The starting design is an antibody Fv set against a loop-rich face of chemocyanin, from the lily Lilium longiflorum.

Target: VVYTVGDGGGWTFGTSGWPAGKTFRAGDVLVFKYNPAVHNVVSVPAGGYKSCTASPGSRVFKSGDDRITLSRGTNYFICSVPGHCQGGLKIAVTAA

Starting design: VH: QVQLVQSGAEVKKPGASVKVSCKASGYTFTIYLINWVRQATGQGLEWMGWIFPGDGLTGYAQKFQGRVTMTRNTSISTAYMELSSLRSEDTAVYYCARSLSPSSPTGFAYWGQGTTVTVSS VL: QSVLTQPPSVSAAPGQKVTISCSGSSSIIGGYRVSWYQQLPGTAPKLLIYDNNKRPSGIPDRFSGSKSGTSATLGITGLQTGDEADYYCGTRVGKYIIKVVFGGGTKLTVL

Computed backbone of the complex, before any changes:
Amino acid sequence: VVYTVGDGGGWTFGTSGWPAGKTFRAGDVLVFKYNPAVHNVVSVPAGGYKSCTASPGSRVFKSGDDRITLSRGTNYFICSVPGHCQGGLKIAVTAA
Amino acid sequence: QVQLVQSGAEVKKPGASVKVSCKASGYTFTIYLINWVRQATGQGLEWMGWIFPGDGLTGYAQKFQGRVTMTRNTSISTAYMELSSLRSEDTAVYYCARSLSPSSPTGFAYWGQGTTVTVSS
Amino acid sequence: QSVLTQPPSVSAAPGQKVTISCSGSSSIIGGYRVSWYQQLPGTAPKLLIYDNNKRPSGIPDRFSGSKSGTSATLGITGLQTGDEADYYCGTRVGKYIIKVVFGGGTKLTVL
Repeated sequence: VVYTVGDGGGWTFGTSGWPAGKTFRAGDVLVFKYNPAVHNVVSVPAGGYKSCTASPGSRVFKSGDDRITLSRGTNYFICSVPGHCQGGLKIAVTAA
Repeated sequence: QVQLVQSGAEVKKPGASVKVSCKASGYTFTIYLINWVRQATGQGLEWMGWIFPGDGLTGYAQKFQGRVTMTRNTSISTAYMELSSLRSEDTAVYYCARSLSPSSPTGFAYWGQGTTVTVSS
Repeated sequence: QSVLTQPPSVSAAPGQKVTISCSGSSSIIGGYRVSWYQQLPGTAPKLLIYDNNKRPSGIPDRFSGSKSGTSATLGITGLQTGDEADYYCGTRVGKYIIKVVFGGGTKLTVL
């Protein structure tokens, strides 16, 4: 299944609530749509999600239309622009 | 206790600018959007824009693009809204408002007391 | 013109129930979360309902919100004279940059 993160609103402040009530499976694709001049998408481990930090060497997406395939287990994504993750630009998605 | 305290009333002539301040207390200033909303006498609420104080990113209503500037000073937890090229139609009460939470950014749970701006010749 | 349409006024007697509608398009009401505000005369607006149907702490359960299709509804039961106020719906517009729009407001008279 292909999901657009945030539905019509895209990847922006407040998107952290988007996954609620949805069922995800490994191999499903998340599409992140946003203005790449102001946001990015970083895949992080659980610790980076909690602390809103991206370790050196983290994979950074900044196209504004990123397509990311879910792995089994919990997948974490943040915006690493300073302050934005704390402001709600983060999601945790658990795929069966 | 979350508080938003705004600067006092302003009287301005057409063509001037006004800068309204909104001092926040009781929470982490840098992680919640501050929205600005105005209301002319007898009229409804009109959203003007927001600022994210953490980095100063803004989003403005199209109507005000080019005339409004929203800024902040994080060291004193204060947001500002400046409106230039004032017209009589800009006479209104101006409010700052904070979102309920980072995950509910458009539910405005906390409001300043309002600042009356009167534009008259 | 307003993206969100509310009736300009509604009225009901004390103790009764009233509903206030907020109509928009499927691209806004259907896709975004709705908030409701009460504004008593001479005061700043007060958040009554957020995320379509949730009440902030301190808001009594006689205030309720719902959303269906392109319409959102504020319900008020057990009307009191102190409920006489202006009521606004608000929601997000805009895809990538959050922008907000309010309905035109509804004046509630308790008679």

All structures here are predicted, and every binding outcome is computed from them rather than measured. Binder residues are marked heavy or light and numbered sequentially along each chain.

Target F13 sits among heavy L33, W50, F52 and L57 and light I98. Heavy F52 also covers target G83, H84 and G87, while heavy D55 hydrogen-bonds to that histidine. In CDR-H3, heavy P102 rests on target G87 and heavy P105 on target G14. Light Y32 and R92 hydrogen-bond to the backbone of target G8 and G9, respectively.

Trial 1. What is the expected binding outcome of heavy P102Q + light I97D?

Result: Much improved binding is predicted. Heavy Q102 keeps proline's contact with target G87 and adds a hydrogen bond to the target Q86 backbone, which proline cannot donate. Light position 97, previously out of contact, now grazes target G9. The new bond is a plausible cause, though the edits are not separated. This design becomes the current lead.

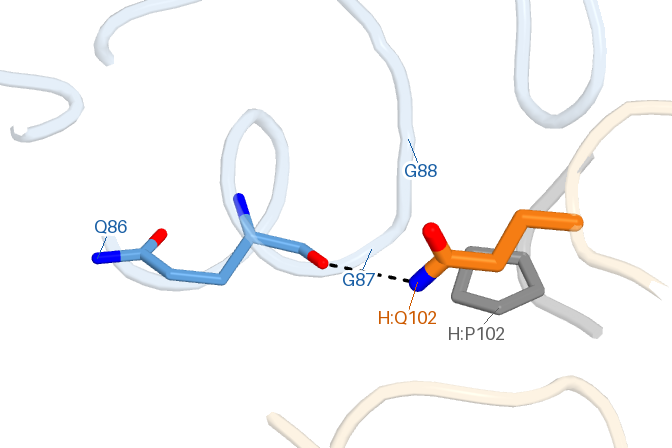
Heavy P102Q beside target Q86, G87 and G88, with the old side chain gray, the new one orange and target residues blue. Only one of the repeated predictions is pictured each time, with dashes for its possible hydrogen bonds; the text counts only contacts that most of the models share.

Trial 2. Does heavy S99T + light Y32F + light K95A damage binding to the target?

Result: It doesn't; predicted binding is stable. Without its hydroxyl, light F32 loses the bond to target G8 but still lies against target G8 and G9, suggesting that the ring is enough. Heavy position 99 stays out of contact, and light position 95 stays marginal. The current lead stands.

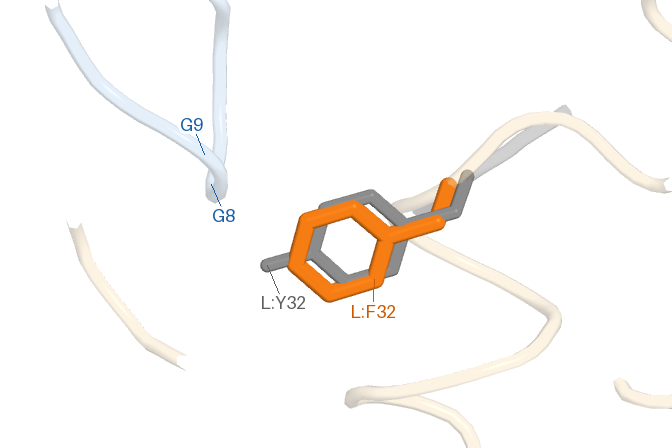
Light Y32F beside target G8 and G9.

Trial 3. Will the target be bound less tightly after light K95H + light D97E?

Result: No, about equally tightly, as modelled. Both CDR-L3 positions only brush the target's G8–G9 stretch before and after, which may explain why their charge and length matter little. Neither edit is kept.

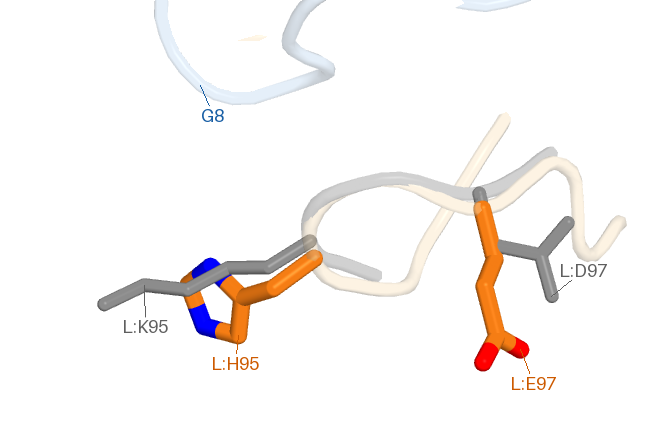
Light K95H + light D97E near target G8.

Trial 4. Would heavy S101G + light K95A make the binder better?

Result: Probably not; the prediction looks unchanged. Heavy position 101 has no stable target contact as serine or glycine, and shortening light K95 gives up only a glancing touch, so little seems at stake. The current lead stays.

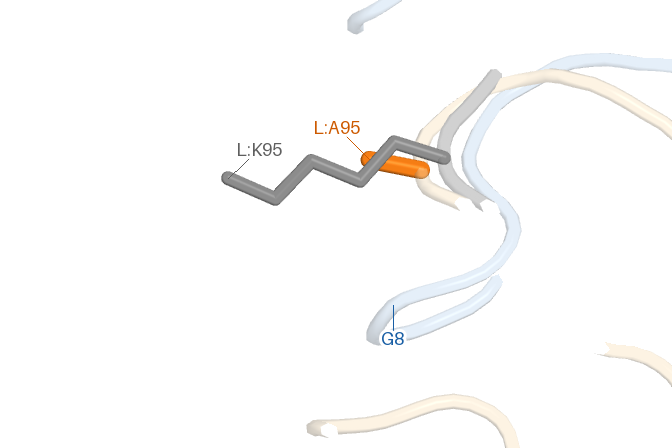
Light K95A near target G8.

Trial 5. Would you expect heavy S99T + heavy L100R + light K95A to help this binder engage the target?

Result: No, predicted engagement seems unaffected. Neither heavy position holds the target before or after, so the added positive charge finds no steady partner there. Light Y96 loses its contacts with target G9 and Y34, while light I98 picks up target T12. The edits are set aside.

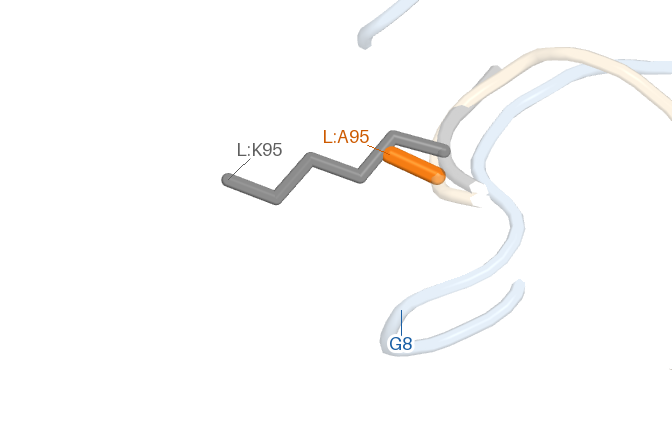
Light K95A with target G8.

Trial 6. If we make heavy Q102P + light Y32F + light K95A, do we lose affinity?

Result: Yes, predicted affinity falls. Heavy P102 still rests on target G87, but the bond to target Q86 disappears. New backbone bonds from light A95 to target G9 and G10 apparently do not compensate. Both light edits are tolerated in trial 2, so losing the glutamine is the likely cause. The current lead stands.

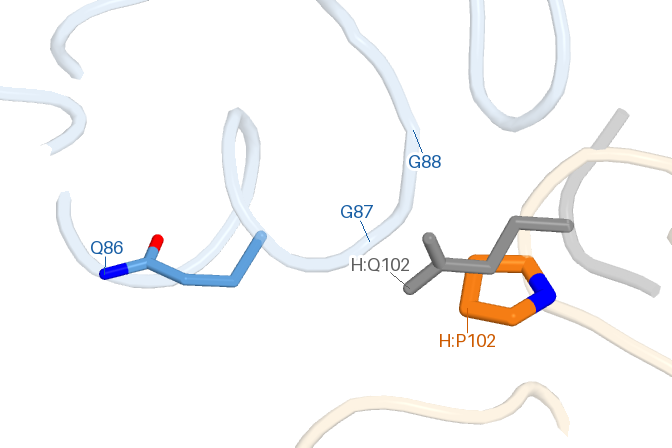
Heavy Q102P beside target Q86, G87 and G88.

Trial 7. What is the expected binding outcome of heavy D55S + light Y32F + light Y96G?

Result: Diminished binding is expected. Heavy S55 still hydrogen-bonds to target H84, and light F32 keeps its packing without the hydroxyl bond. Light G96 retains a backbone bond to target G9 but has no ring to lay against target K33 and Y34. That loss may be responsible, though removing heavy D55's charge could contribute. Nothing carries forward.

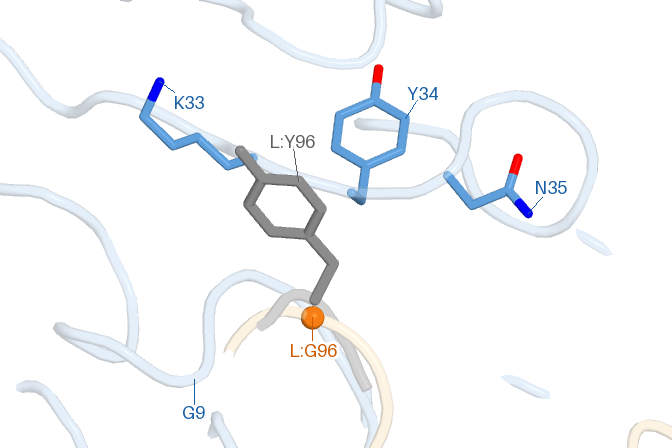
Light Y96G with target G9, K33, Y34 and N35.

Trial 8. Does heavy A109L + light K95A damage binding to the target?

Result: It doesn't; computed binding holds steady. Heavy position 109, at the base of CDR-H3, makes no lasting target contact even with leucine's added bulk, and light A95 stays at the fringe. The current lead remains.

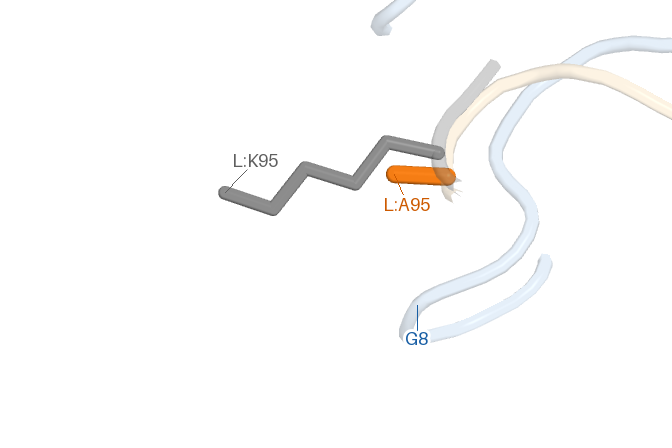
Light K95A alongside target G8.

Trial 9. Will the target be bound less tightly after heavy F52D + heavy D55S + heavy L57S?

Result: Yes, less tightly, by prediction. Heavy D52 hydrogen-bonds to target H84 but gives up the ring's cover of target F13, G83 and G87. Heavy S55 loses its bond to target H84, and heavy S57 trades packing against target V38 for a bond to the target A37 backbone. The binder shifts, and heavy Q102 releases target Q86. Small polar groups seem poor substitutes on this largely nonpolar patch, and the edits are dropped.

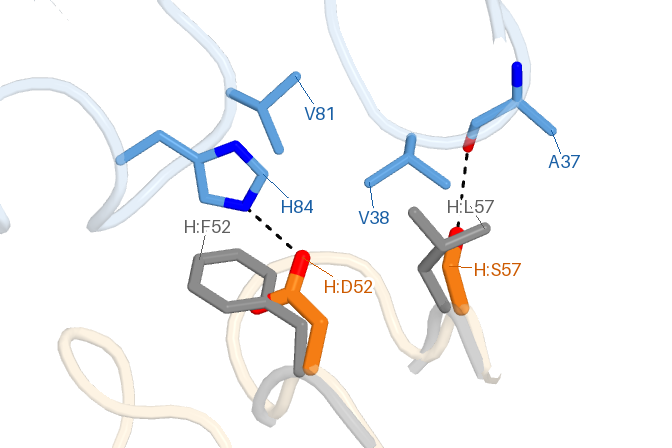
Heavy F52D + heavy L57S with target A37, V38, V81 and H84, the old binder overlaid on the new pose.

Trial 10. Would heavy P105I + light Y96H make the binder better?

Result: Probably not; it is predicted to be far worse. In the current lead, heavy P105 meets target G14, while light Y96 bonds to target G9 and leans on target K33 and Y34. The edited binder cannot be placed reliably, so contacts cannot explain the decline. Neither edit is kept.

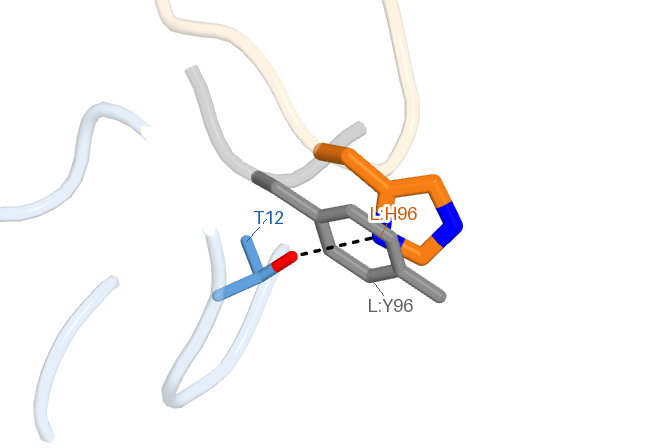
Light Y96H with target T12, the old binder overlaid on the new pose.

Trial 11. Would you expect heavy W50Y + heavy F52W to help this binder engage the target?

Result: No, it is expected to hinder engagement greatly. Heavy Y50 lets go of target F13, and the bulkier heavy W52 keeps target F13 and G87 but loses G83 and H84. Heavy L33, L57 and Q102 lose contacts too. The site seems to depend on ring shape as well as aromatic character. The current lead stands.

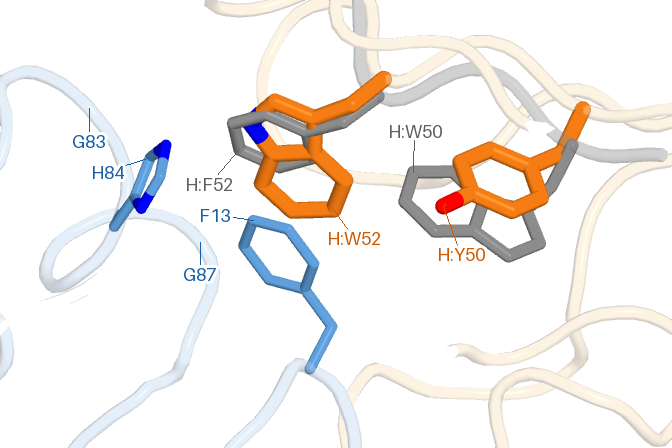
Heavy W50Y + heavy F52W with target F13, G83, H84 and G87.

Trial 12. If we make heavy D55M + heavy Q102H + heavy S103Q, do we lose affinity?

Result: Yes, predicted affinity falls sharply. Nonpolar heavy M55 rests on target P82 instead of bonding to target H84. Heavy H102 bonds to the backbone of target G87 rather than Q86, while heavy position 103 stays peripheral. Packing around target F13 and H84 also thins. The damage may be shared among the edits, and none is kept.

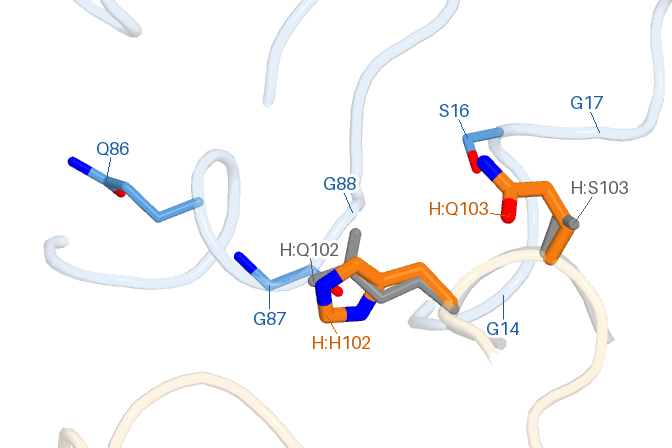
Heavy Q102H + heavy S103Q with target G14, S16, G17, Q86, G87 and G88.

Trial 13. What is the expected binding outcome of heavy L100R + light Y32F + light K95A?

Result: Slightly improved binding is predicted. Light F32 covers target G8 and G9 without tyrosine's bond, light A95 still skims them, and heavy position 100 remains out of contact. Light Y96 and I98 gain target G10 and T12, respectively, while heavy W50 leaves target F13. These contacts do not clearly explain the gain. All three edits join the current lead.

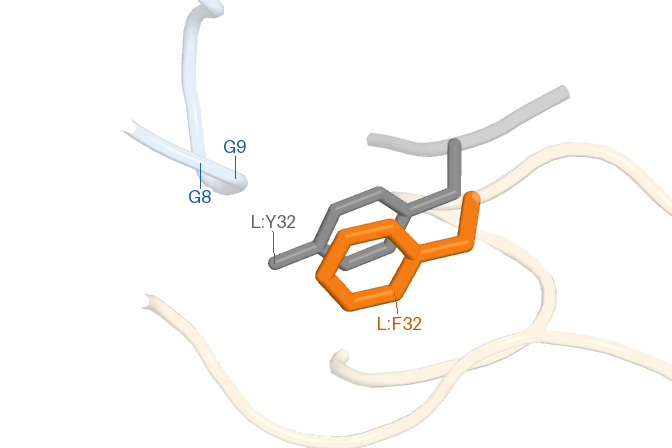
Light Y32F with target G8 and G9.

Trial 14. Does heavy S103Q + heavy P105L + light R92A damage binding to the target?

Result: It does; modelled binding suffers badly. Light A92 loses arginine's packing and hydrogen bond at target G9, and light I98 leaves target T12 and F13. Heavy position 105 moves from target G14 to F13, while heavy Q103 remains marginal. Losing a long donor that reaches exposed backbone is a plausible cause, though the leucine may contribute. The edits are discarded.

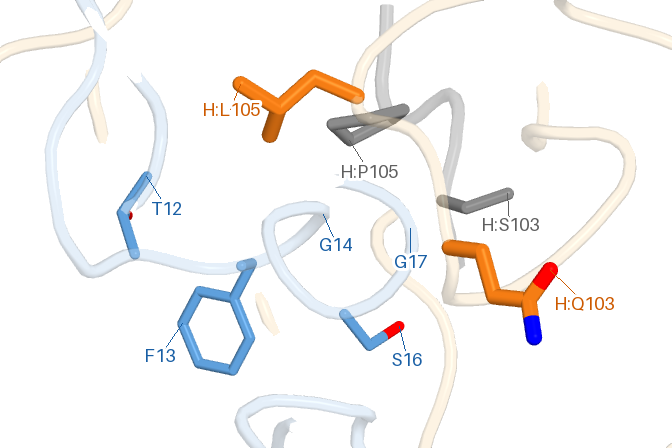
Heavy S103Q + heavy P105L with target T12, F13, G14, S16 and G17.

Trial 15. Will the target be bound less tightly after heavy Q102K + heavy S103G + light R92F?

Result: Yes, far less tightly, as predicted. Heavy K102 lacks the bond to target Q86, and light F92, with no side-chain donor, loses target G9. The binder repositions, taking light F32 off target G8 and G9. Heavy G103 gains backbone bonds to target S16 and G87, apparently too little to offset this. The current lead stays.

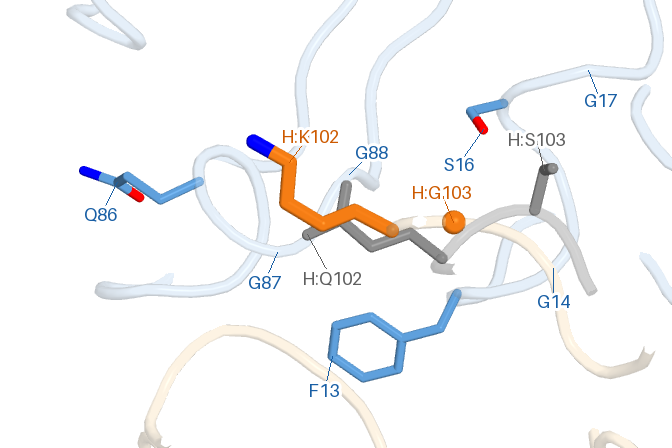
Heavy Q102K + heavy S103G with target F13, G14, S16, Q86 and G87.

Trial 16. Would heavy P105V + heavy A109L make the binder better?

Result: Probably not; computed binding looks unchanged. Heavy V105 exchanges proline's contact with target G14 for hydrophobic packing against target F13, seemingly an even trade. Heavy position 109 again makes no steady contact. The current lead stands.

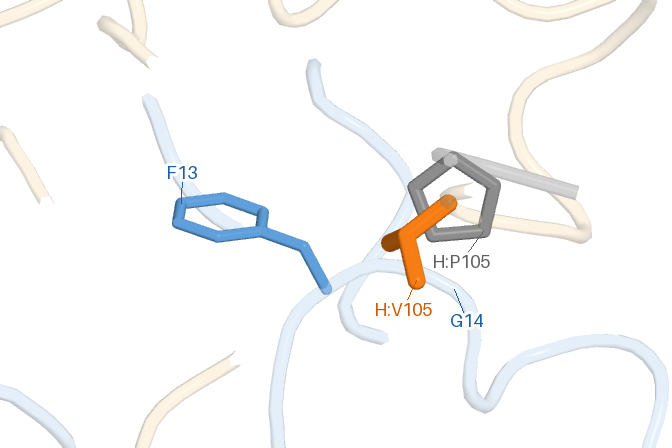
Heavy P105V beside target F13 and G14.

Trial 17. Would you expect heavy S101G + heavy P105V + light V93N to help this binder engage the target?

Result: Yes, it is predicted to help slightly. Heavy V105 again swaps target G14 for F13, a move that brings no gain in trial 16. Heavy position 101 and light position 93 have no stable target contact before or after. They might adjust loop shape, but the contacts leave the cause open. This design becomes the current lead.

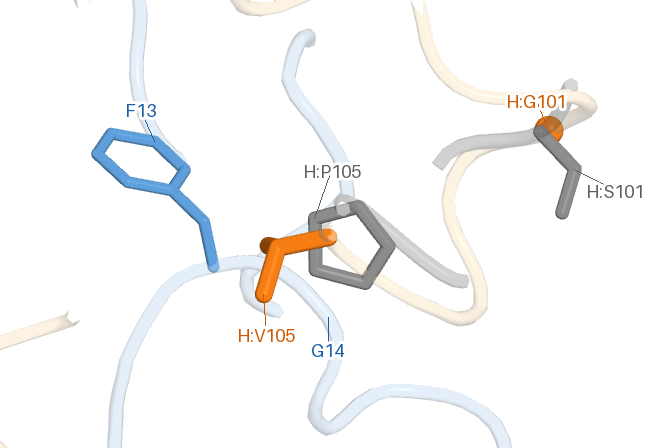
Heavy S101G + heavy P105V with target F13 and G14.

That lead is the best design overall, with a confidently modelled interface and far better predicted binding than the start. It carries heavy L100R + S101G + P102Q + P105V and light Y32F + V93N + K95A + I97D.

Final design: VH: QVQLVQSGAEVKKPGASVKVSCKASGYTFTIYLINWVRQATGQGLEWMGWIFPGDGLTGYAQKFQGRVTMTRNTSISTAYMELSSLRSEDTAVYYCARSRGQSSVTGFAYWGQGTTVTVSS VL: QSVLTQPPSVSAAPGQKVTISCSGSSSIIGGFRVSWYQQLPGTAPKLLIYDNNKRPSGIPDRFSGSKSGTSATLGITGLQTGDEADYYCGTRNGAYDIKVVFGGGTKLTVL

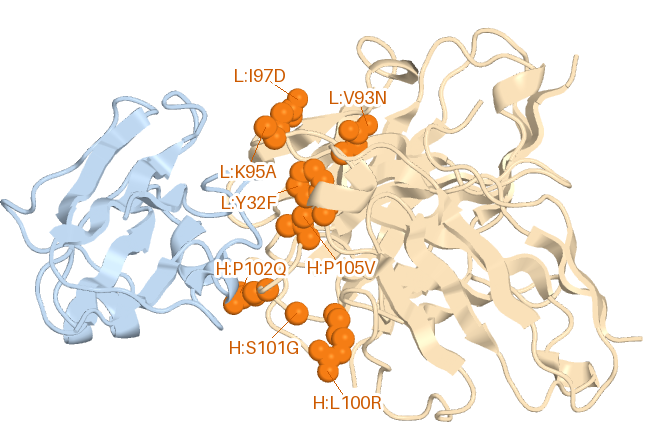
The final complex, with the target pale blue, the binder pale orange and side chains that differ from the start as orange spheres.

The predictions favor a closely fitted hydrophobic surround for target F13, supplied by heavy L33, F52 and V105 and light I98, with heavy L57 on target V38 and heavy W50 left in place. Around it, they favor side chains that hydrogen-bond to exposed target backbone: glutamine at heavy 102 for target Q86, and arginine at light 92 for target G9. They also favor a polar partner for target H84 at heavy 55, an aromatic ring at light 32 over target G8 and G9, and tyrosine at light 96 against target Y34 and N35.

Heavy 99, 100, 101 and 109 and light 95 and 97 tolerate the changes tried. Judging from combined edits, avoid resizing the heavy 50 and 52 rings, making heavy 52 and 57 small and polar, or replacing heavy Q102, light R92 or light Y96.